Designing a minibinder against a pyridoxamine 5'-phosphate oxidase family protein

The target is a pyridoxamine 5'-phosphate oxidase family protein from Actinomycetota.

Target sequence: MPQAELHSRFARARVARLATVGADGLPHLVPVVFAMAGGAIYTAVDDKPKSTPRLRRLDNITATGRVSLLVDEYAEDWSQLWWIRVDGAARVLDDAAQSRIGIDALVRKYVQYTASPPGGPVVAIDPDRWAAWSALDT

Starting binder sequence: QPLTPEEEADRRARVKRYAEAFEALRRRKPGISERARKVFDSILQDALNAESYAEFEYIMDNAQRLLEHQ

Here is the predicted structure of the unmutated complex.
């Protein structure tokens, strides 16, 4: 799969699986919606954590700064199966200008965020490795 | 991969058609928020600046979803 097609297919995906790891070495995996802008990937927490317990993924990102995102598509015709993984450095944004970039990308991609922008922290992910597999290419 | 002349003409026509459709919708549904209007306009601006027809199509999918959501 050409590199440009790989990035485009990842960007079109609606849900990714976000993998994080904390200082304790334990894996954590959750589904996220996300958007790409300027070569970075953004995902957000819907509400700001005030009286709510902090999210494990935010604690993990603060502790280790490493994430993976996986997108895939299941079909009963297994010749159509594929997945794309992005590995990268992640940070929880505390800068308003950087957070705005992520929010703007998310509200353009998800109508639910257009209607009600996410109020919680924004995570920025800078990809440093891409891996992919496709049944048609094997 | 740059757009062909045919793809460029299609881009201009579709962006115009979507802009007109959204304005018509706003007249029928006065409850559509200013945020939704600004986001729709920004999507169409991004579509005009897309560097490939594939990127243009992806951006127009977002425009279509927002239009249908209203």
């Amino acid at each position: 799969m050409p590199q440009a097609e790989l990035h485009s297919r990842f960007a079109r995906a609606r849900v990714a699986r976000l993998a994080t790891v904390g200082a304790d070495g334990l894996p954590h995996l959750v589904p996220v919606v996300f958007a790409m802008a300027g070569g970075a990937i953004y995902t957000a927490v819907d509400d700001k954590p005030k009286s709510t317990p902090r999210l494990r993924r935010l604690d993990n990102i603060t502790a280790t700064g490493r994430v993976s995102l996986l997108v895939d598509e299941y079909a009963e015709d297994w010749s159509q199966l594929w997945w794309i993984r992005v590995d990268g450095a992640a940070r929880v944004l505390d800068d308003a200008a950087q957070s705005r970039i992520g929010i703007d990308a998310l509200v353009r991609k998800y109508v639910q965020y257009t209607a009600s922008p996410p109020g919680g922290p924004v995570v920025a992910i800078d990809p440093d490795r891409w891996a992919a597999w496709s049944a048609l290419d094997t | 991969q740059p757009l062909t002349p045919e793809e460029e003409a299609d881009r201009r026509a579709r962006v115009k058609r979507y802009a007109e459709a959204f304005e018509a919708l706003r007249r029928r549904k006065p409850g559509i928020s200013e945020r939704a209007r600004k986001v729709f306009d920004s999507i169409l601006q991004d579509a005009l600046n897309a560097e490939s027809y594939a990127e243009f199509e992806y951006i127009m999918d977002n425009a279509q979803r927002l239009l249908e959501h209203q």

All structures and outcomes here are computed predictions, plausible but untested by experiment.

1. The first variant combines Asp46Pro and Tyr58Arg and is a far poorer predicted binder than the starting sequence. Originally, Asp46 in binder helix 2 forms a salt bridge with target Arg108, and Tyr58 in helix 3 rests against target Ala11 and Arg12. The variant cannot be placed reliably on the target. Proline removes the charge and may distort the helix, while arginine could repel target Arg12.

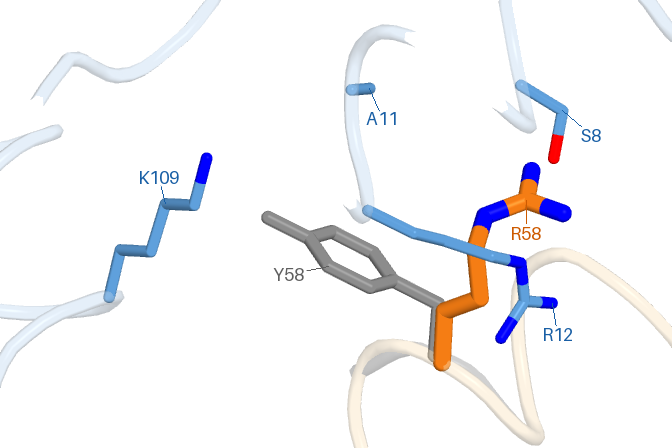
Tyr58Arg, overlaid on the parent's pose near target Ala11 and Arg12, with the old side chain gray, the new one orange and target residues blue. Throughout, dashed lines are the polar contacts of just the one model drawn; the text counts only contacts that most of the models share.

2. Ala36Ser with Leu66Tyr scores below the parent sequence, still the starting design. Binder Ala36, in helix 2, grazes target Thr114, and Leu66, in helix 3, packs against target Val111 and Thr114. Both substitutions add bulk and a hydroxyl near this patch, but without a dependable binding mode their effects remain unclear.

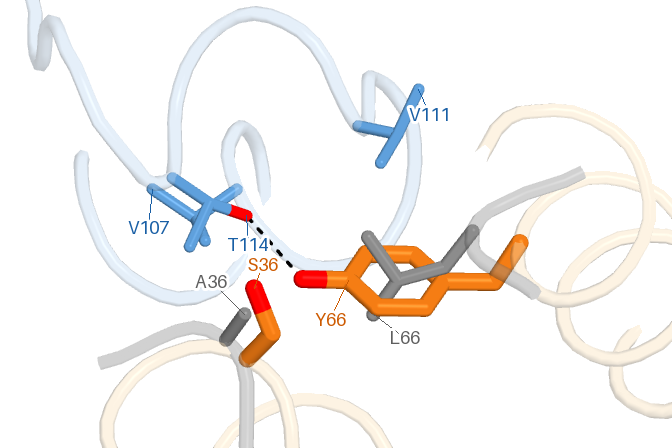
Leu66Tyr and Ala36Ser with target Val107, Val111 and Thr114.

3. Together, Arg35Tyr and Leu66His are predicted to be about neutral, and the parent sequence stays. Arg35, in binder helix 2, hydrogen-bonds to the backbone of target Thr114 and Ala115 and lies against Pro117; tyrosine only packs against Thr114. Binder His66 keeps contact with target Val111 and hydrogen-bonds to the backbone of Val107 and Arg108. Gains at one site may offset losses at the other.

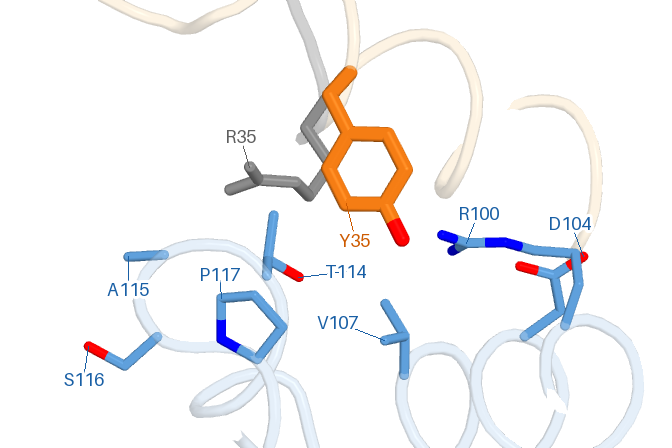
Arg35Tyr with target Val107, Thr114, Ala115 and Pro117.

4. Arg65Ala ranks worse than the parent sequence. In binder helix 3, Arg65 packs against target Arg14 although both are positive. Alanine gives up that contact and only brushes target Val111. The packing of the long side chain apparently outweighs the repulsion, so neighbouring like charges need not be a flaw.

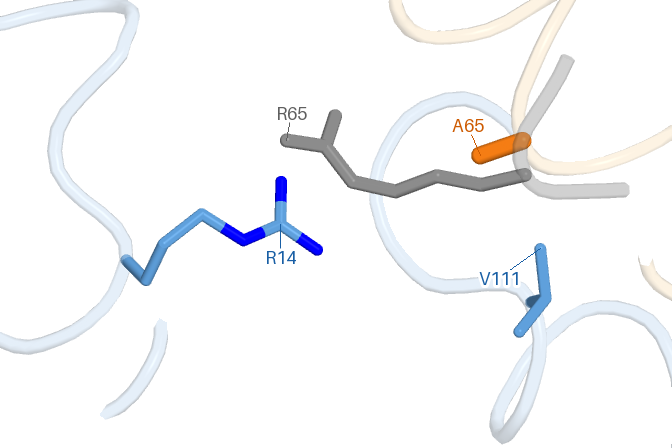
Arg65Ala with target Arg14 and Val111.

5. With Ser42Gly and Tyr58Asn, the modelled interface improves, and both substitutions enter the parent sequence. Binder position 42, in helix 2, scarcely meets target Arg108 before or after. Binder Asn58 keeps the packing against target Arg12 and trades contact with Ala11 for a hydrogen bond to the Ser8 backbone. Binder Asn62 gains contact with target Lys109, while Arg35 loses its bond to target Thr114. The new hydrogen bond is a plausible cause, though neither substitution is tested alone.

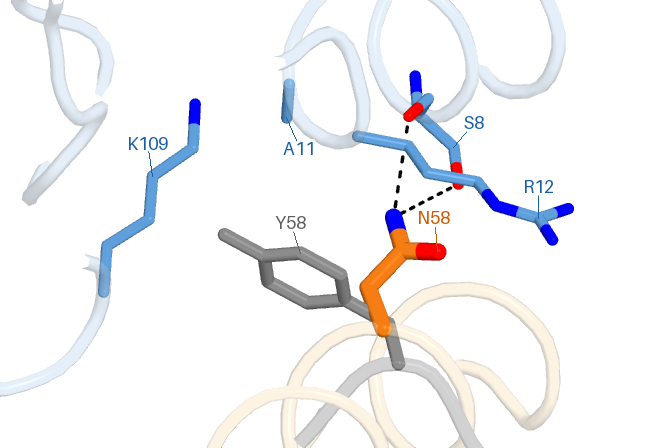
Tyr58Asn with target Ser8, Ala11, Arg12 and Lys109.

6. Asn58Thr plus Asn62Glu is predicted to be strongly deleterious, leaving no trustworthy model of the complex. Threonine may be too short to reproduce the bond from binder Asn58 to target Ser8. Asn62, in binder helix 3, lies against target Arg108 and Lys109, where glutamate looks electrostatically attractive, but any such attraction fails to rescue the pair.

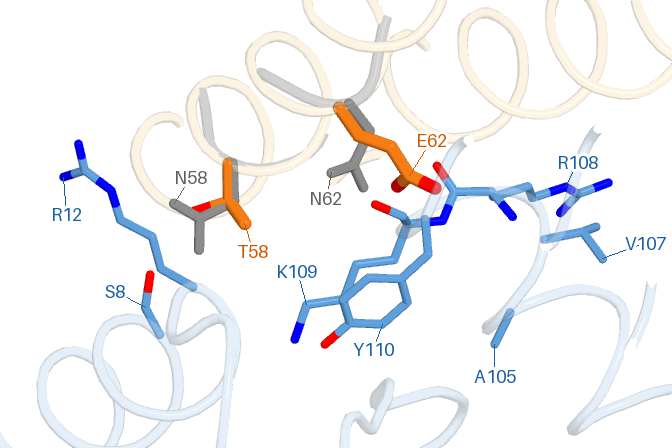
Asn58Thr and Asn62Glu, overlaid on the parent's pose, with target Ser8, Arg12, Arg108 and Lys109.

7. The variant carrying Val39His and Ile43Arg scores far below the parent sequence. In binder helix 2, Val39 contacts target Val107, Arg108 and Thr114, and Ile43 also leans on that arginine. No convincing pose survives the change. Histidine may crowd the site, and a new positive charge may repel target Arg108.

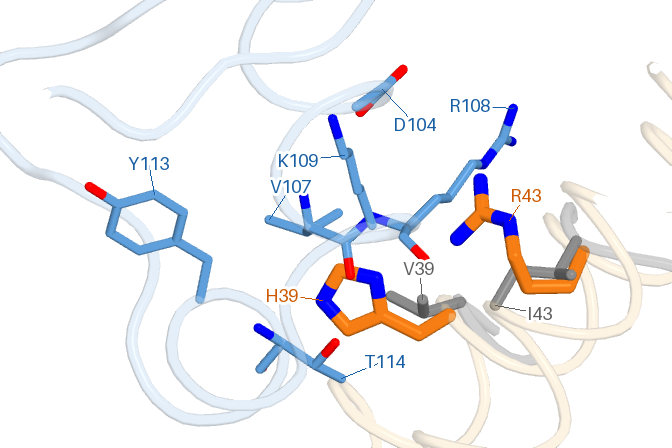
Val39His and Ile43Arg, overlaid on the parent's pose, with target Val107, Arg108 and Thr114.

8. Leu66Val gives a poorer predicted binder. Leucine sits against target Val111 and Thr114, which the shorter valine hardly reaches, and binder Arg35 loses its hydrogen bond to the target Ala115 backbone. Hydrophobic character alone seems insufficient here: the side chain also needs length.

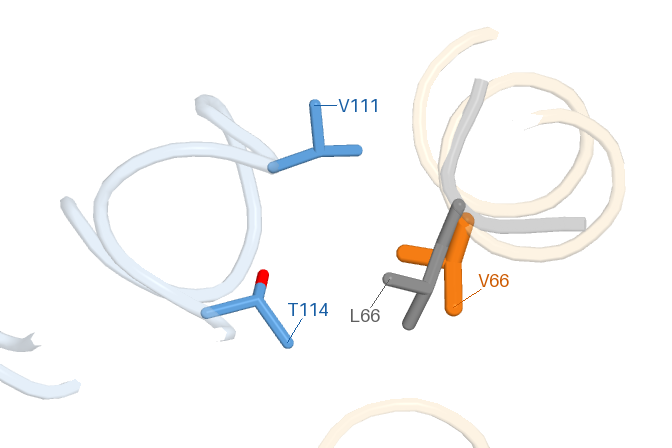
Leu66Val with target Val111 and Thr114.

9. Leu66Tyr, now alone, ranks worse than the parent sequence. Tyrosine retains the packing against target Val111 and Thr114 and adds a hydrogen bond to the latter. However, binder Arg35 shifts from target Ala115 and Pro117 onto Thr114, and binder Val39 loses contact with that threonine. Accommodating the large ring may cost more than the new contacts return.

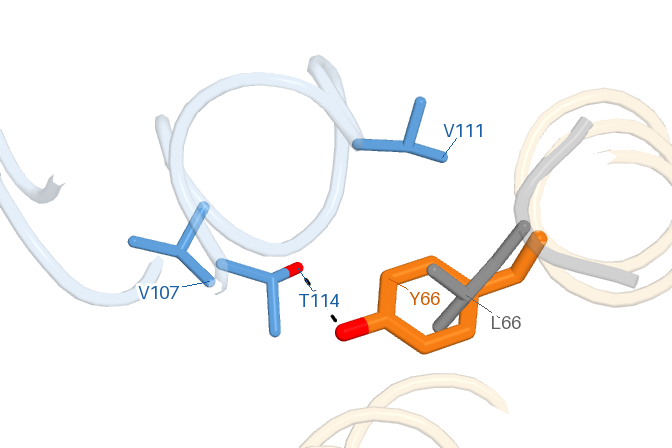
Leu66Tyr with target Val107, Val111 and Thr114.

10. On introducing Ala36Gly, the modelled interface deteriorates sharply, and the binder's placement becomes uncertain. The alanine's marginal contact with target Thr114 does not explain so large an effect. Glycine may weaken helix 2 at this point, although it is tolerated at binder position 42.

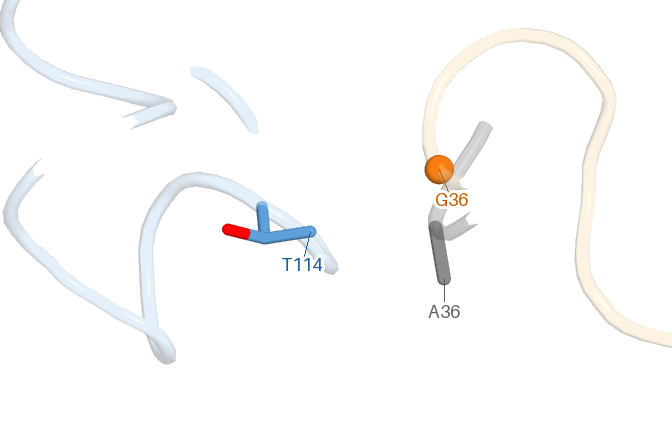
Ala36Gly with target Thr114.

11. Ile43Val with Asn58Ser ranks far worse than the parent sequence. Valine still packs against target Arg108 and serine against target Arg12, but the hydrogen bond to the target Ser8 backbone disappears. A new bond from the backbone of binder Glu57 to target Arg12 does not compensate. Serine's shorter reach is a likely contributor, though the smaller valine may also matter.

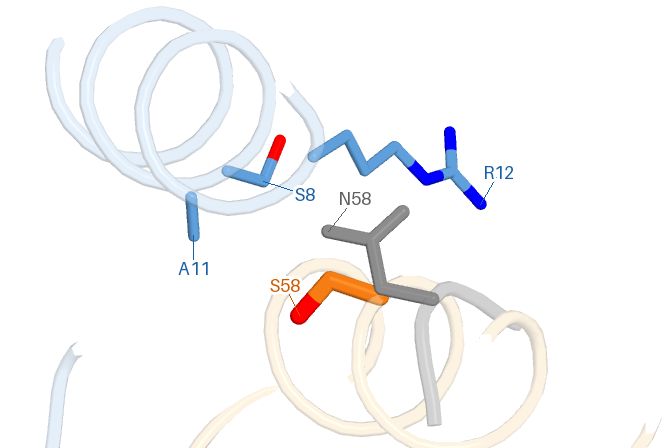
Asn58Ser with target Ser8, Ala11 and Arg12.

12. Asp46Asn is predicted to be highly deleterious. Asparagine is nearly the same shape as aspartate but cannot form the salt bridge with target Arg108, and the variant has no well-defined binding mode. This single substitution strongly suggests that the negative charge itself matters.

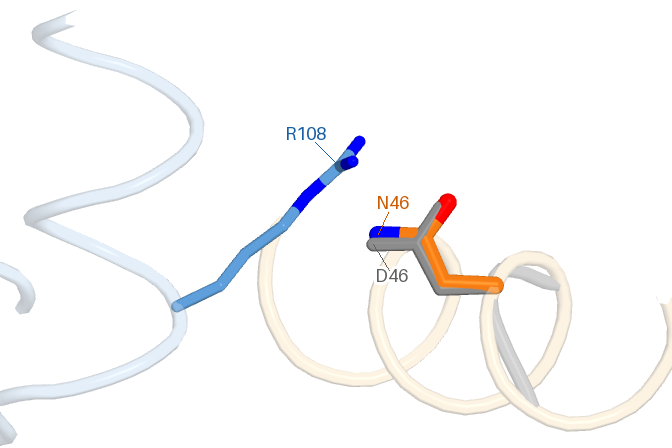
Asp46Asn, overlaid on the parent's pose, with target Arg108.

13. Val39Ala yields a better predicted binder and becomes the parent sequence. Alanine only skims target Val107, Arg108 and Thr114, where valine packs. Meanwhile binder Arg35 settles against target Val107 and Thr114 and moves its hydrogen bond from the backbone of Ala115 to that of Thr114; binder Leu66 loses its packing with that threonine. A smaller side chain may let helix 2 seat more comfortably.

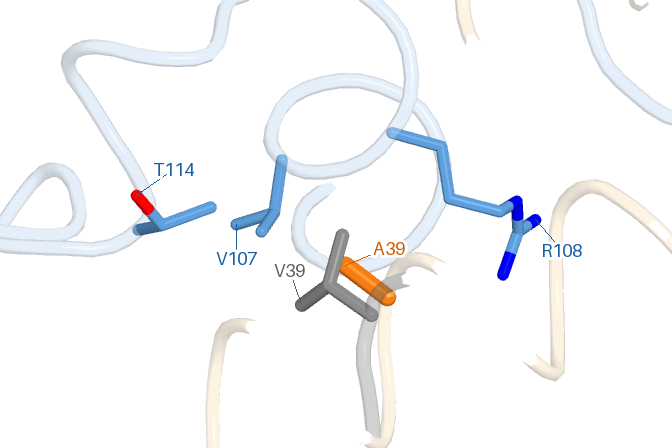
Val39Ala with target Val107, Arg108 and Thr114.

14. Ala39Val combined with Leu66Ala scores far below the new parent sequence, with no reliable pose. Restoring valine undoes the previous gain, but the earlier parent has that valine and still forms a defined complex. The additional damage therefore points to alanine at binder position 66, presumably too short to replace leucine against target Val111.

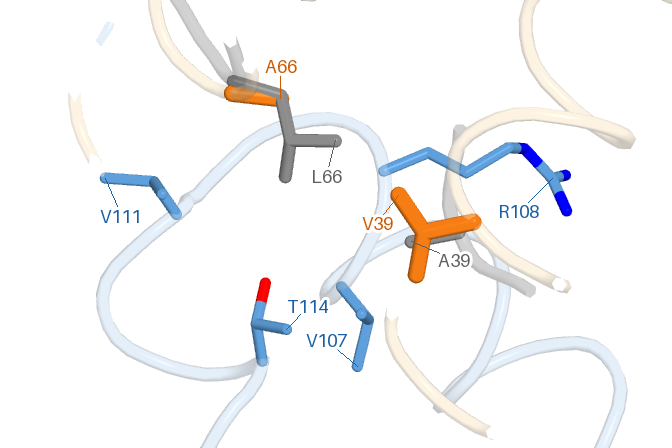
Ala39Val and Leu66Ala with target Val107, Arg108, Val111 and Thr114.

15. Asn58Glu and His69Phe make a much poorer predicted binder. In the current parent, binder Asn58 hydrogen-bonds to both the target Ser8 backbone and Arg12. Glutamate forms a salt bridge with that arginine but loses the backbone bond. In binder helix 3, Phe69 extends histidine's contact with target Val111 to Gln112 and Ala115. Losing asparagine's hydrogen-bond donor may outweigh these additions, but the phenylalanine could also be responsible.

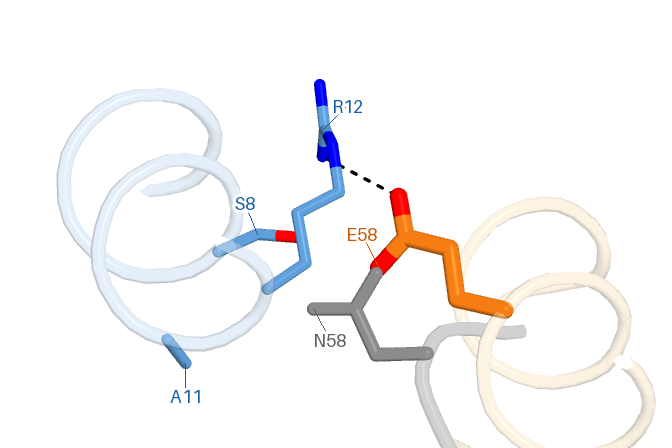
Asn58Glu with target Ser8, Ala11 and Arg12.

16. Ile59His with Asp61Glu is predicted to be beneficial, and both helix 3 substitutions are kept. Binder position 59 makes no persistent target contact with either side chain. Binder Asp61 hardly reaches target Arg12, whereas the longer glutamate packs against it and forms a salt bridge. Binder Ala39 also gains packing with target Arg108. Glutamate's reach is the likelier explanation, although an indirect effect of histidine cannot be excluded.

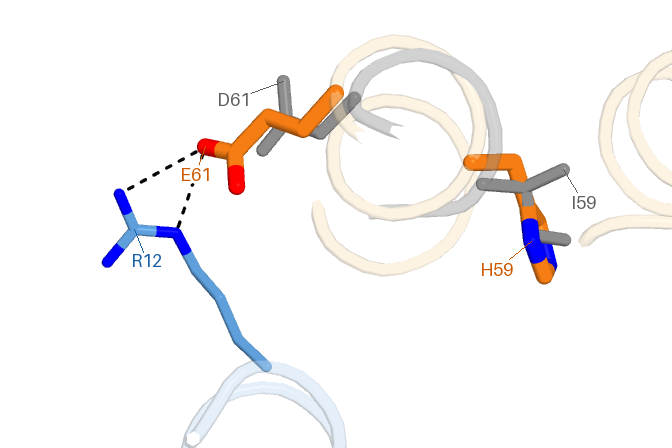
Asp61Glu and Ile59His with target Arg12.

The best design overall is variant 16, which carries Val39Ala, Ser42Gly, Tyr58Asn, Ile59His and Asp61Glu. It ranks far better than the starting design, and its interface is modelled with confidence.

Final binder sequence: QPLTPEEEADRRARVKRYAEAFEALRRRKPGISERARKAFDGILQDALNAESYAEFENHMENAQRLLEHQ

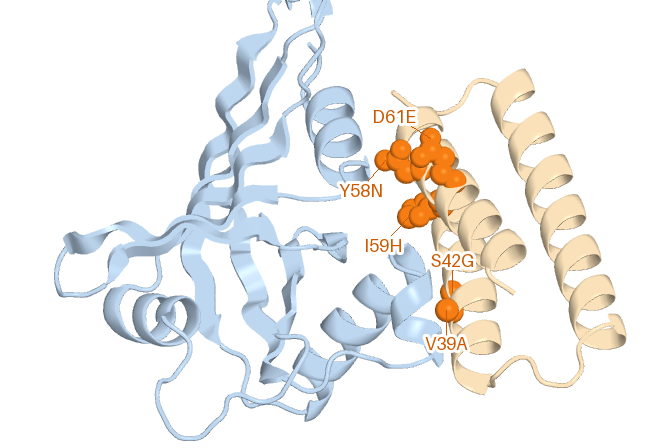
The final complex, with the target pale blue, the binder pale orange and side chains that differ from the start as orange spheres.

On binder helix 2, the predictions favor a negative charge at position 46 for target Arg108, with Ile43 packing against the same arginine. Alanine is preferred to valine at binder position 39 and to glycine at 36. Binder Arg35 lies across target Val107, Thr114 and Pro117 and supplies a hydrogen bond to the target backbone.

On binder helix 3, they favor Asn58, which bonds to the target Ser8 backbone, and Glu61, which reaches target Arg12, although both preferences rest on paired substitutions. Binder Asn62 and Arg65 pack against target Lys109 and Arg14 respectively, while binder Leu66 and His69 cover target Val111. Leucine at 66 is preferred to shorter side chains and to tyrosine, with histidine tolerated alongside Arg35Tyr.

The clearest changes to avoid in the binder are neutralizing Asp46, placing glycine at 36, and shortening Arg65 or Leu66. Paired substitutions also caution against replacing Asn58 or putting large polar residues at 39 and 43. Predicted binding to this target seems to depend more on matching each side chain's length and charge to its site than on adding contacts.